# Side-chain swaps in a minibinder against CtsR

The target is the transcriptional repressor CtsR from Thermoanaerobacteraceae.

Target sequence: MRSLADEIEAYLRQLLAQSPTGQVVVRRSALANQFGCTPAQINYVLSTRFTAWHGFWVESRRGGGGFLRISRLCSPDYRELLRKFLQALEGGIGEGEAVGFLTRLREEGILSNREACLVQRMLTQGLAGLPPTWRPRLRASLLRALLTAVLGSQD

Starting binder sequence: MRKYENLTPSLKRIVENVKEFREELKNGDEPKARVVLKAYIRLVAIKEGDEDFDEVLQELLDELNQ

In silico complex, binder last:
């Protein structure tokens, strides 16, 4: 038996597959009307099937009938990227390696070009006035905060 | 007496960097960069341990949380 959640998921995946940007903007209420369900049921599908672990990013405003922006993350190997990132952060990270990871996150669609640029400047310009011995661990701590934001922003 | 004016030149430079980053985040949809800036502020305040600096940074952090 195909569930209503399965039907909603399939429809959204189809829209994303047809999108040239990998993003879809829809009204939550329009989706609920289309499928004869509640906005809460739409939220359930998004929270269980469109997470960062599934390769998606969902932005919404509270209010039930507002807009949803759903984005496809680009790489099927997204979890492996996160694992490698976490390993590289143990004990501190160098500037070149950190910039490389930011570049990869941008290429995977996890960061916009502007977010990657701003974070890179915080890790380079922002640390330049601090003692050199602090920089590797501070850099790693900032990147860990970034990763936490990536994983937590689905809520 | 202004807390900012009590800061050393190196601490003033850090505050000015934070203000610049905050301005670039103004009106933007950059939630992940905002999280990183907040983490930067907290970590630098802890490492320095200067009361005037901490207060200046806390004001900037409060503005980011609005």
């Amino acid at each position: 038996m195909r569930s209503l959640a399965d039907e909603i998921e399939a429809y959204l995946r189809q829209l994303l597959a047809q999108s040239p940007t990998g993003q879809v903007v829809v009204r939550r209420s329009a989706l609920a009307n289309q499928f004869g369900c509640t906005p809460a049921q739409i939220n359930y599908v998004l929270s269980t099937r469109f997470t960062a672990w599934h390769g998606f990013w969902v932005e919404s405003r509270r209010g039930g009938g507002g807009f949803l922006r759903i984005s496809r993350l680009c790489s099927p190997d997204y979890r492996e990227l996160l694992r490698k990132f976490l390993q590289a952060l143990e004990g501190g990270i160098g500037e070149g390696e950190a910039v490389g990871f930011l570049t990869r996150l941008r290429e995977e669609g996890i960061l916009s070009n502007r977010e990657a640029c701003l974070v890179q400047r915080m890790l380079t310009q922002g640390l330049a006035g601090l003692p050199p011995t602090w920089r590797p661990r501070l850099r790693a701590s900032l990147l860990r905060a970034l990763l936490t934001a990536v994983l937590g922003s689905q809520d | 007496m202004r807390k900012y004016e009590n800061l050393t030149p190196s601490l003033k430079r850090i505050v000015e960097n934070v203000k610049e980053f905050r301005e670039e985040l103004k009106n933007g949809d950059e939630p992940k960069a905002r999280v990183v800036l907040k983490a930067y502020i907290r970590l630098v305040a802890i490492k320095e341990g200067d009361e005037d600096f901490d207060e200046v940074l806390q004001e900037l952090l409060d503005e980011l949380n609005q």

Everything said here about structure and binding comes from computed predictions, not from measurements.

1. We begin with F21V, and predicted affinity decreases sharply against the starting design, our first baseline. Phe21, in the binder's first helix, lies against the target's Arg121, Met122 and Gly126, while valine reaches only Met122. A few hydrogen bonds appear elsewhere, but they apparently cannot make up for the surface a broad aromatic ring covers. We keep phenylalanine.

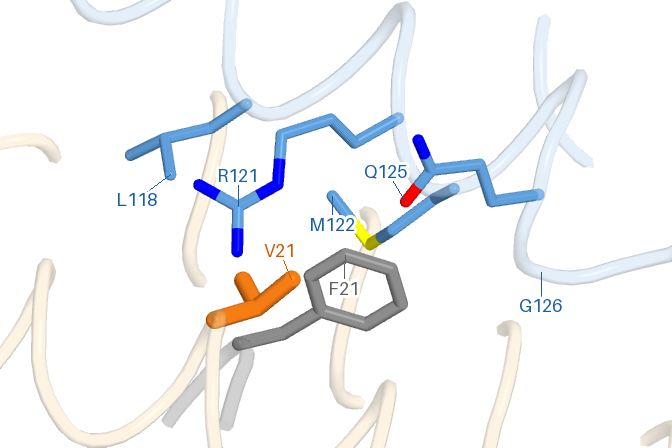
F21V near target residues Arg121, Met122 and Gly126, with the old side chain gray, the new one orange and the target's residues blue, as in all the close-ups. Here and below, any dashes link polar atoms that lie close in one sampled model; a bond that most other predictions lack is treated as absent in the text.

2. At the same position, F21E is predicted to be severely damaging, and the model no longer places the binder reliably. Glutamate might seem a natural partner for the target's Arg121. But it replaces a ring that also covers Met122 and Gly126, and burying a charge on that largely nonpolar patch is probably costly. The baseline stands.

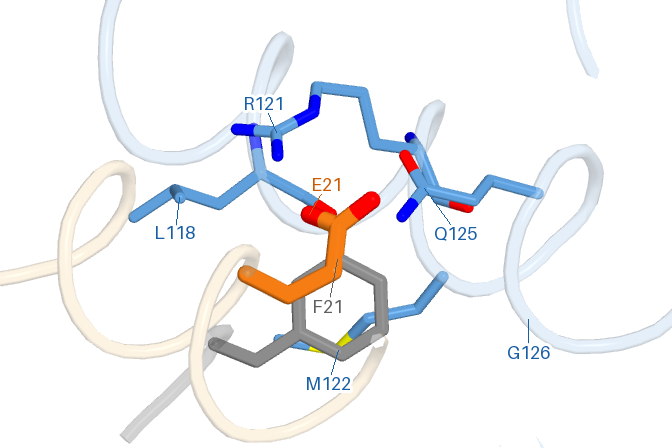
F21E laid onto the earlier design's pose, beside target residues Arg121, Met122 and Gly126.

3. The V36Y mutant is far less likely to bind, by the model. Val36, in the binder's second helix, nestles among the target's Val119, Met122, Leu142 and Leu146. With tyrosine, no dependable complex emerges. The likely reason is that this hydrophobic pocket has no room for a large ring tipped with a hydroxyl, so valine stays.

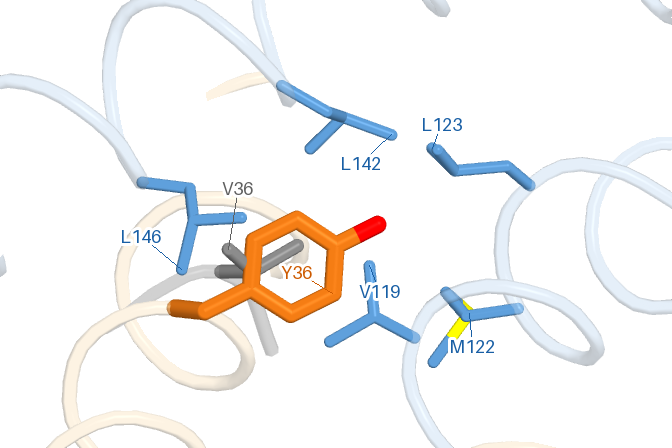
V36Y among target residues Val119, Met122, Leu142 and Leu146.

4. With E30D, predicted affinity increases. This residue sits in the loop between the binder's first two helices. Glutamate and aspartate both touch the target's Arg114, Glu115 and Leu118, and both form a salt bridge with Arg114. The shorter aspartate even brings its charge close to the like charge of Glu115, so the contacts do not explain the gain. This mutant becomes the baseline.

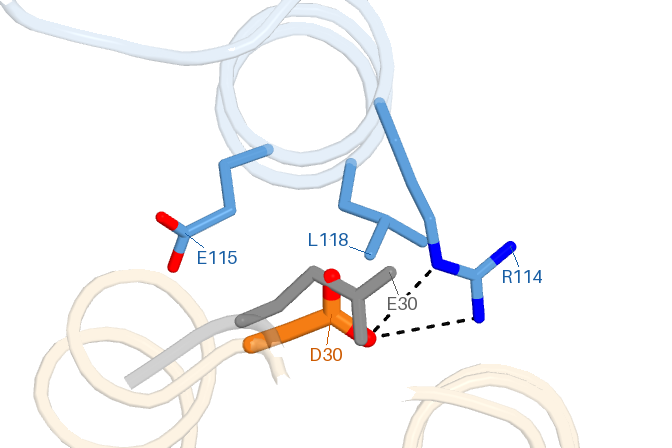
E30D beside target residues Arg114, Glu115 and Leu118.

5. Next come D30Y and A33N together, a pair predicted to diminish binding greatly. In the baseline, Asp30 pairs with the target's Arg114, while the binder's Ala33 rests on the target's Leu118 and hydrogen-bonds through its backbone to Glu115. The mutant has no trustworthy bound position. Both swaps add bulk where the proteins come close, so crowding is plausible, though we cannot say which is responsible. Neither is kept.

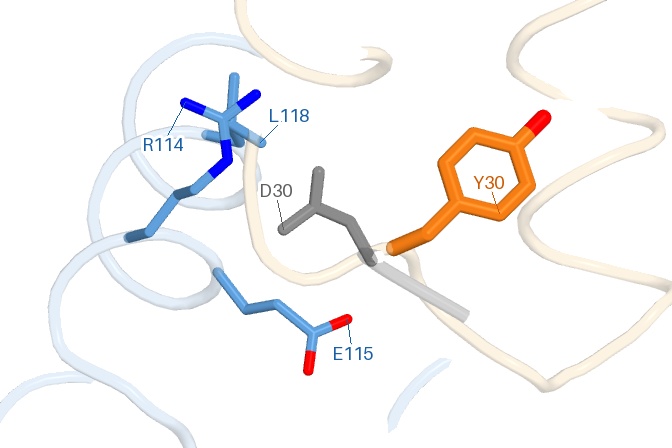
D30Y laid onto the earlier design's pose, near target residues Arg114, Glu115 and Leu118.

6. The combination of D30Q and K32F is predicted to be tolerated, with little net change. Glutamine gives up the salt bridge to the target's Arg114 and the contact with Leu118. Near the start of the binder's second helix, phenylalanine keeps lysine's contacts with the target's Leu111, Glu115 and Val150, and adds Leu146, Ala149 and Ser153. A loss and a gain may be cancelling, but the pair cannot tell us. The baseline is unchanged.

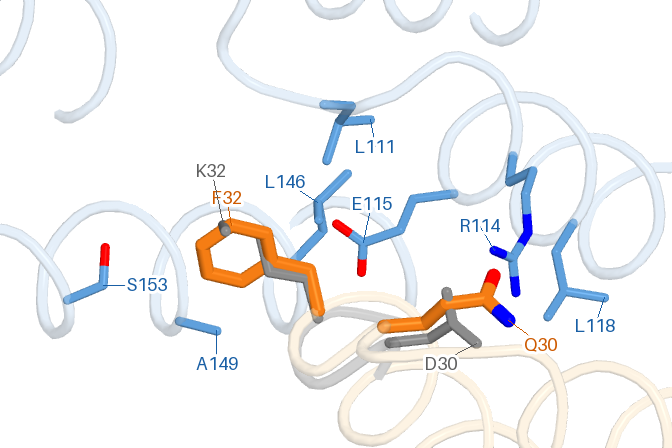
D30Q and K32F with target residues including Leu111, Arg114, Glu115, Leu146 and Ala149.

7. For A39V, the prediction is a steep decrease in affinity. Ala39, in the binder's second helix, only grazes the target's Leu142 and Ala145, yet with valine the model cannot settle on a complex. Perhaps the two extra methyl groups hold the helices apart. Light contact need not mean spare room, and we retain alanine.

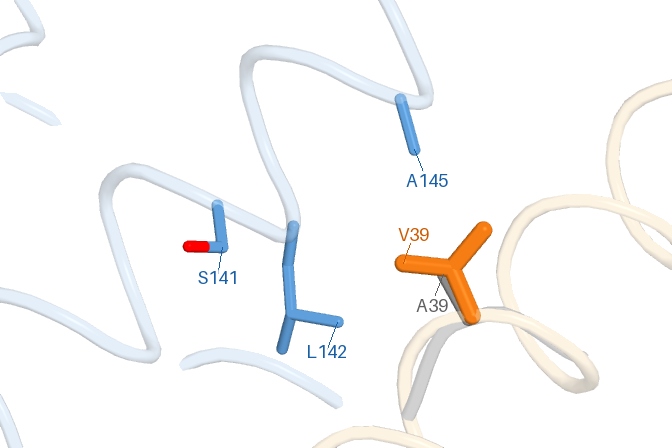
A39V laid onto the earlier design's pose, facing target residues Ser141, Leu142 and Ala145.

8. The swap L25P is predicted to be highly damaging. Leu25, late in the binder's first helix, just brushes the target's Arg114 and Leu118, and the mutant's placement is uncertain. Proline lacks the amide hydrogen that a helix needs, so the harm probably comes through the binder's own fold. Leucine remains.

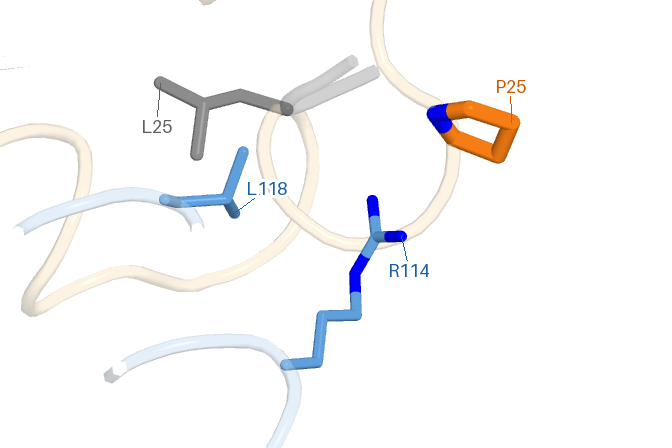
L25P laid onto the earlier design's pose, near target residues Arg114 and Leu118.

9. With K32A, predicted affinity stays about level. Alanine loses lysine's packing against the target's Leu111, Glu115 and Val150, but the backbone hydrogen bond to Glu115 survives. The binder's Glu20 also picks up a hydrogen bond to the target's Gln125. The lysine side chain seems to contribute little overall, though removing it earns nothing, and the baseline holds.

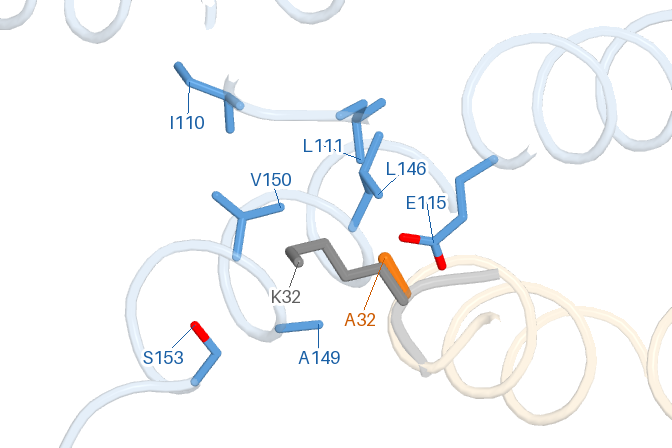
K32A with target residues including Leu111, Glu115 and Val150.

10. A mutant carrying L25V and V44E is much less likely to bind, by the model, and has no convincing docked arrangement. The binder's Val44, on the second helix, normally meets the target's Leu130, and glutamate would put a charge against that greasy side chain. Valine at 25 also favors a helix less than leucine does. Either could be at fault, and we drop both.

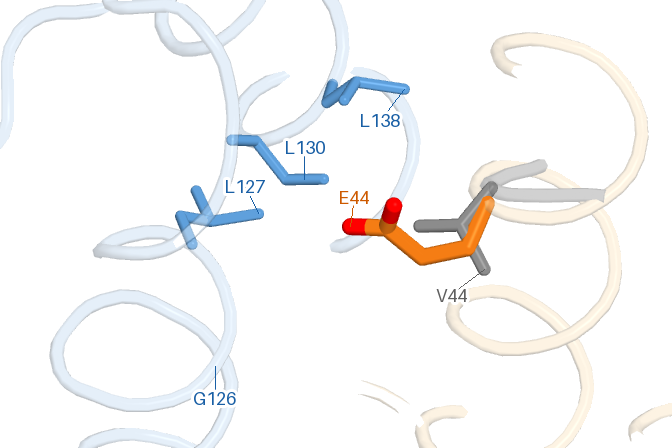
V44E laid onto the earlier design's pose, near target residues Leu127, Leu130 and Leu138.

11. Now K32T, which is predicted to diminish binding. Threonine keeps the backbone hydrogen bond to the target's Glu115 and touches Leu111 and Leu146, but loses packing on Glu115 and Val150. Lost packing is an unconvincing explanation, since alanine has even less and is tolerated. More likely, threonine's branching close to the backbone suits this helical position poorly. We stay with lysine.

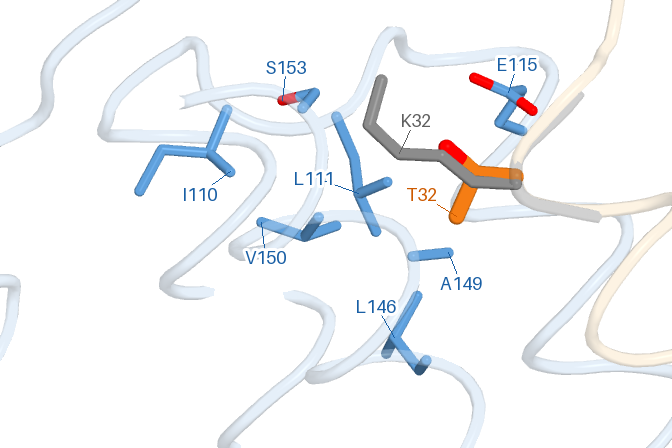
K32T with target residues including Leu111, Glu115, Leu146 and Val150.

12. Together, F21W and K32Y are predicted to boost binding. Tryptophan covers the target's Arg121, Met122 and Gly126, where phenylalanine in the current baseline reaches only the first two. Tyrosine retains lysine's contacts, extends to the target's Leu146 and Ala149, and hydrogen-bonds to Ser153. Both rings plausibly bury more nonpolar surface, but we cannot divide the credit. Both enter the new baseline.

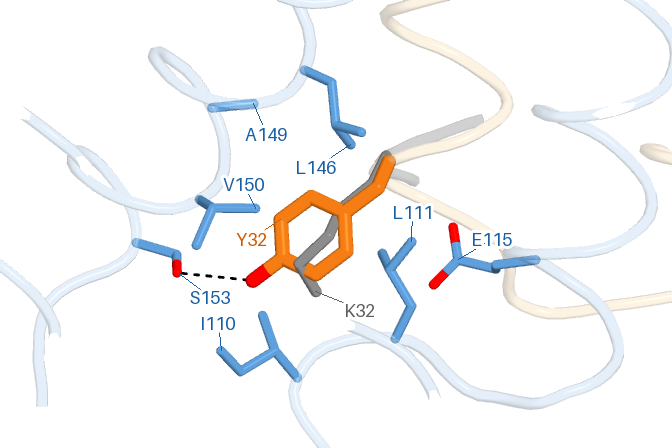
K32Y with target residues including Leu111, Leu146, Ala149, Val150 and Ser153.

13. When V36A is paired with L37F, predicted affinity falls drastically. The binder's Val36 fills the pocket of target residues Val119, Met122, Leu142 and Leu146, and its neighbor Leu37 leans on Met122. The mutant yields no credible complex. Alanine may leave a cavity, phenylalanine may crowd Met122, or both may happen. We keep neither.

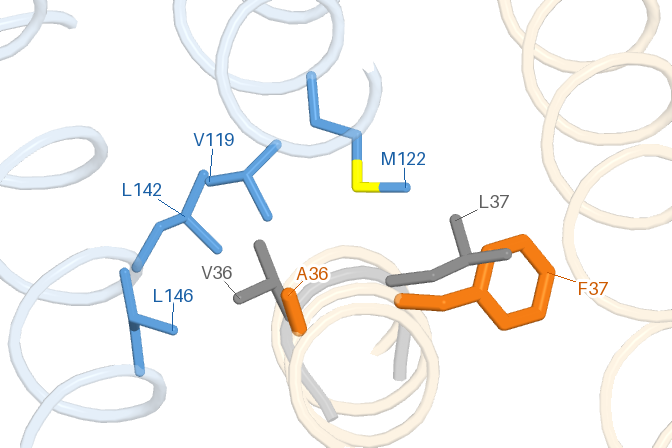
V36A and L37F laid onto the earlier design's pose, with target residues Val119, Met122, Leu142 and Leu146.

14. The swap E59D is predicted to be neutral. Position 59 is in the binder's third helix, and neither acid makes lasting contact with the target. That fits a swap that preserves charge away from the interface, and the baseline carries on as it is.

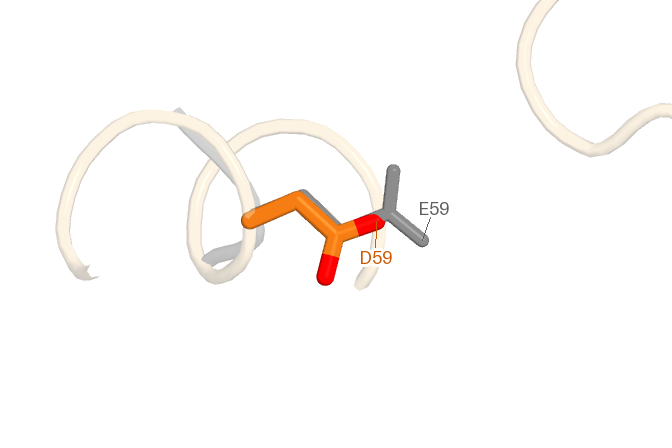
E59D, with no target residue close enough to be drawn.

15. Combining L37F with Y40Q makes the design far less likely to bind, by the model, and leaves its position unresolved. The binder's Tyr40 lies against the target's Gly126 and Leu142 and hydrogen-bonds to the Gly126 backbone. Glutamine can form hydrogen bonds but lacks the ring's reach and flat face. Replacing Leu37 beside the target's Met122 may also matter: L37F appears in two damaging pairs, though never alone. Both swaps are discarded.

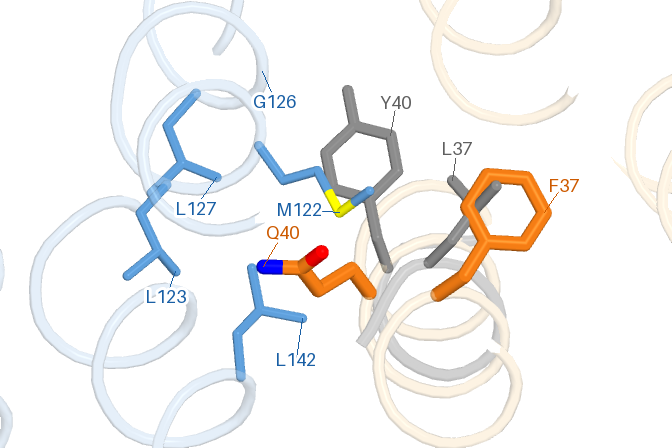
L37F and Y40Q laid onto the earlier design's pose, near target residues Met122, Gly126 and Leu142.

16. With E20W, predicted affinity decreases. Glu20, in the binder's first helix, forms a salt bridge with the target's Arg121, whereas tryptophan merely rests against it. The binder's Glu24 also trades its salt bridge with Arg121 for one with the target's Arg114. Arg121 thus loses both acidic partners, which probably outweighs some added packing elsewhere. Glutamate stays.

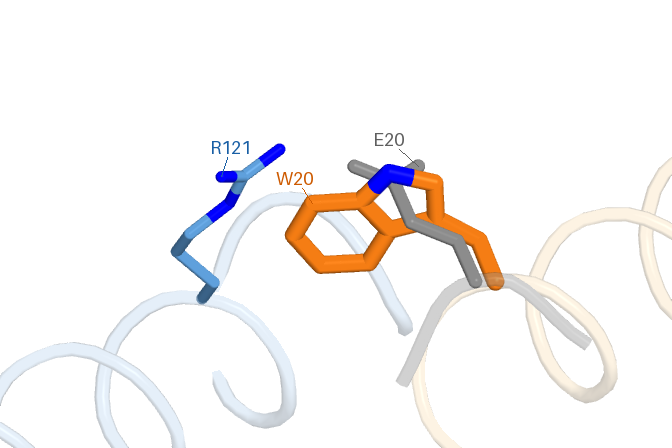
E20W beside target residue Arg121.

17. The swap E48V is predicted to be advantageous. Both side chains, late in the binder's second helix, only skim the target's Leu130 and Trp134. Elsewhere, the binder's Ile14 gains contact with Leu130, and its Asn17 packs against and hydrogen-bonds to the target's Gln125. Removing a charge beside a hydrophobic patch may let the binder seat better, although the direct contacts do not show why. This is our new baseline.

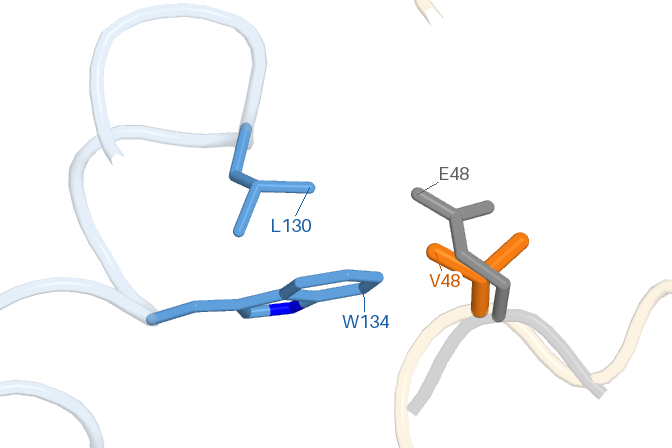
E48V near target residues Leu130 and Trp134.

18. With N27Q and Y32H, predicted affinity is essentially unchanged. At the end of the binder's first helix, either amide makes only glancing contact with the target's Arg114. Histidine at 32 loses the target's Leu146 but keeps tyrosine's other contacts, including the hydrogen bond to Ser153, and adds another to Glu115. A smaller polar ring seems able to do much the same job. The baseline keeps Asn27 and Tyr32.

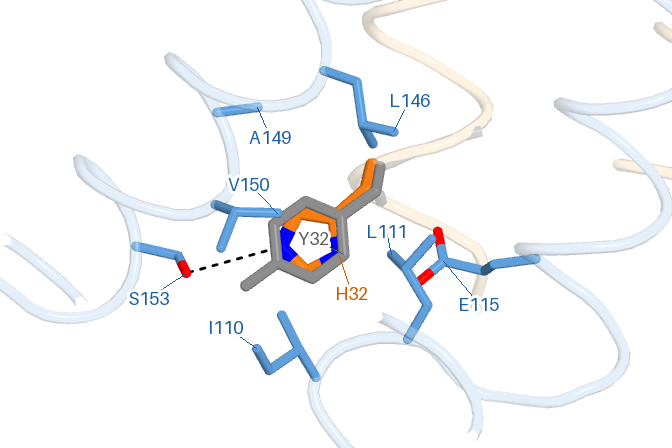
Y32H with target residues including Glu115, Leu146, Val150 and Ser153.

The best design overall is therefore mutant 17, which carries F21W, E30D, K32Y and E48V. It is predicted to bind far better than the starting design, and the model is confident in its interface.

Final binder sequence: MRKYENLTPSLKRIVENVKEWREELKNGDDPYARVVLKAYIRLVAIKVGDEDFDEVLQELLDELNQ

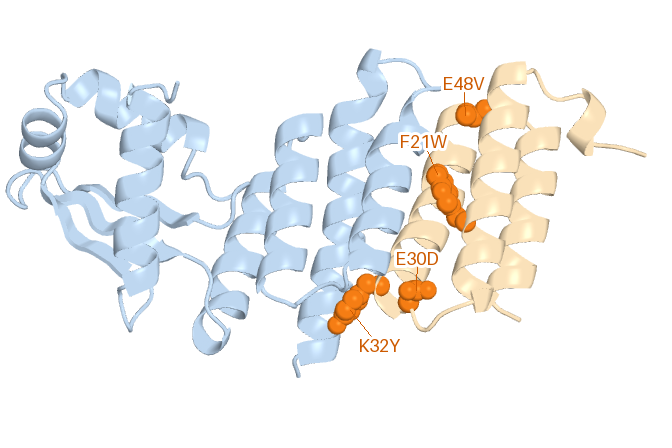
The whole final complex, with the target pale blue, the binder pale orange and the side chains that differ from the start as orange spheres.

So what does CtsR want from a binder? The predictions favor a closely fitted hydrophobic core, supplied mainly by the binder's second helix. That means a compact valine at 36 for the pocket around the target's Val119 and Leu146, and a small alanine at 39. The binder's Ala33, Leu37, Tyr40 and Val44 are worth keeping too, although they are only swapped in pairs. Position 21 needs a large aromatic side chain over the target's Arg121 and Met122.

Around that core, the predictions favor acids at binder positions 20 and 24 for the target's Arg121, aspartate at 30 for Arg114, and valine over glutamate at 48. Position 32 is more forgiving: its backbone bonds to the target's Glu115 in every variant, and tyrosine or histidine can also reach Ser153. By the model, the things to avoid are extra bulk at 36 or 39, a small or acidic residue at 21, trading the acid at 20 for a ring, threonine at 32 and proline at 25.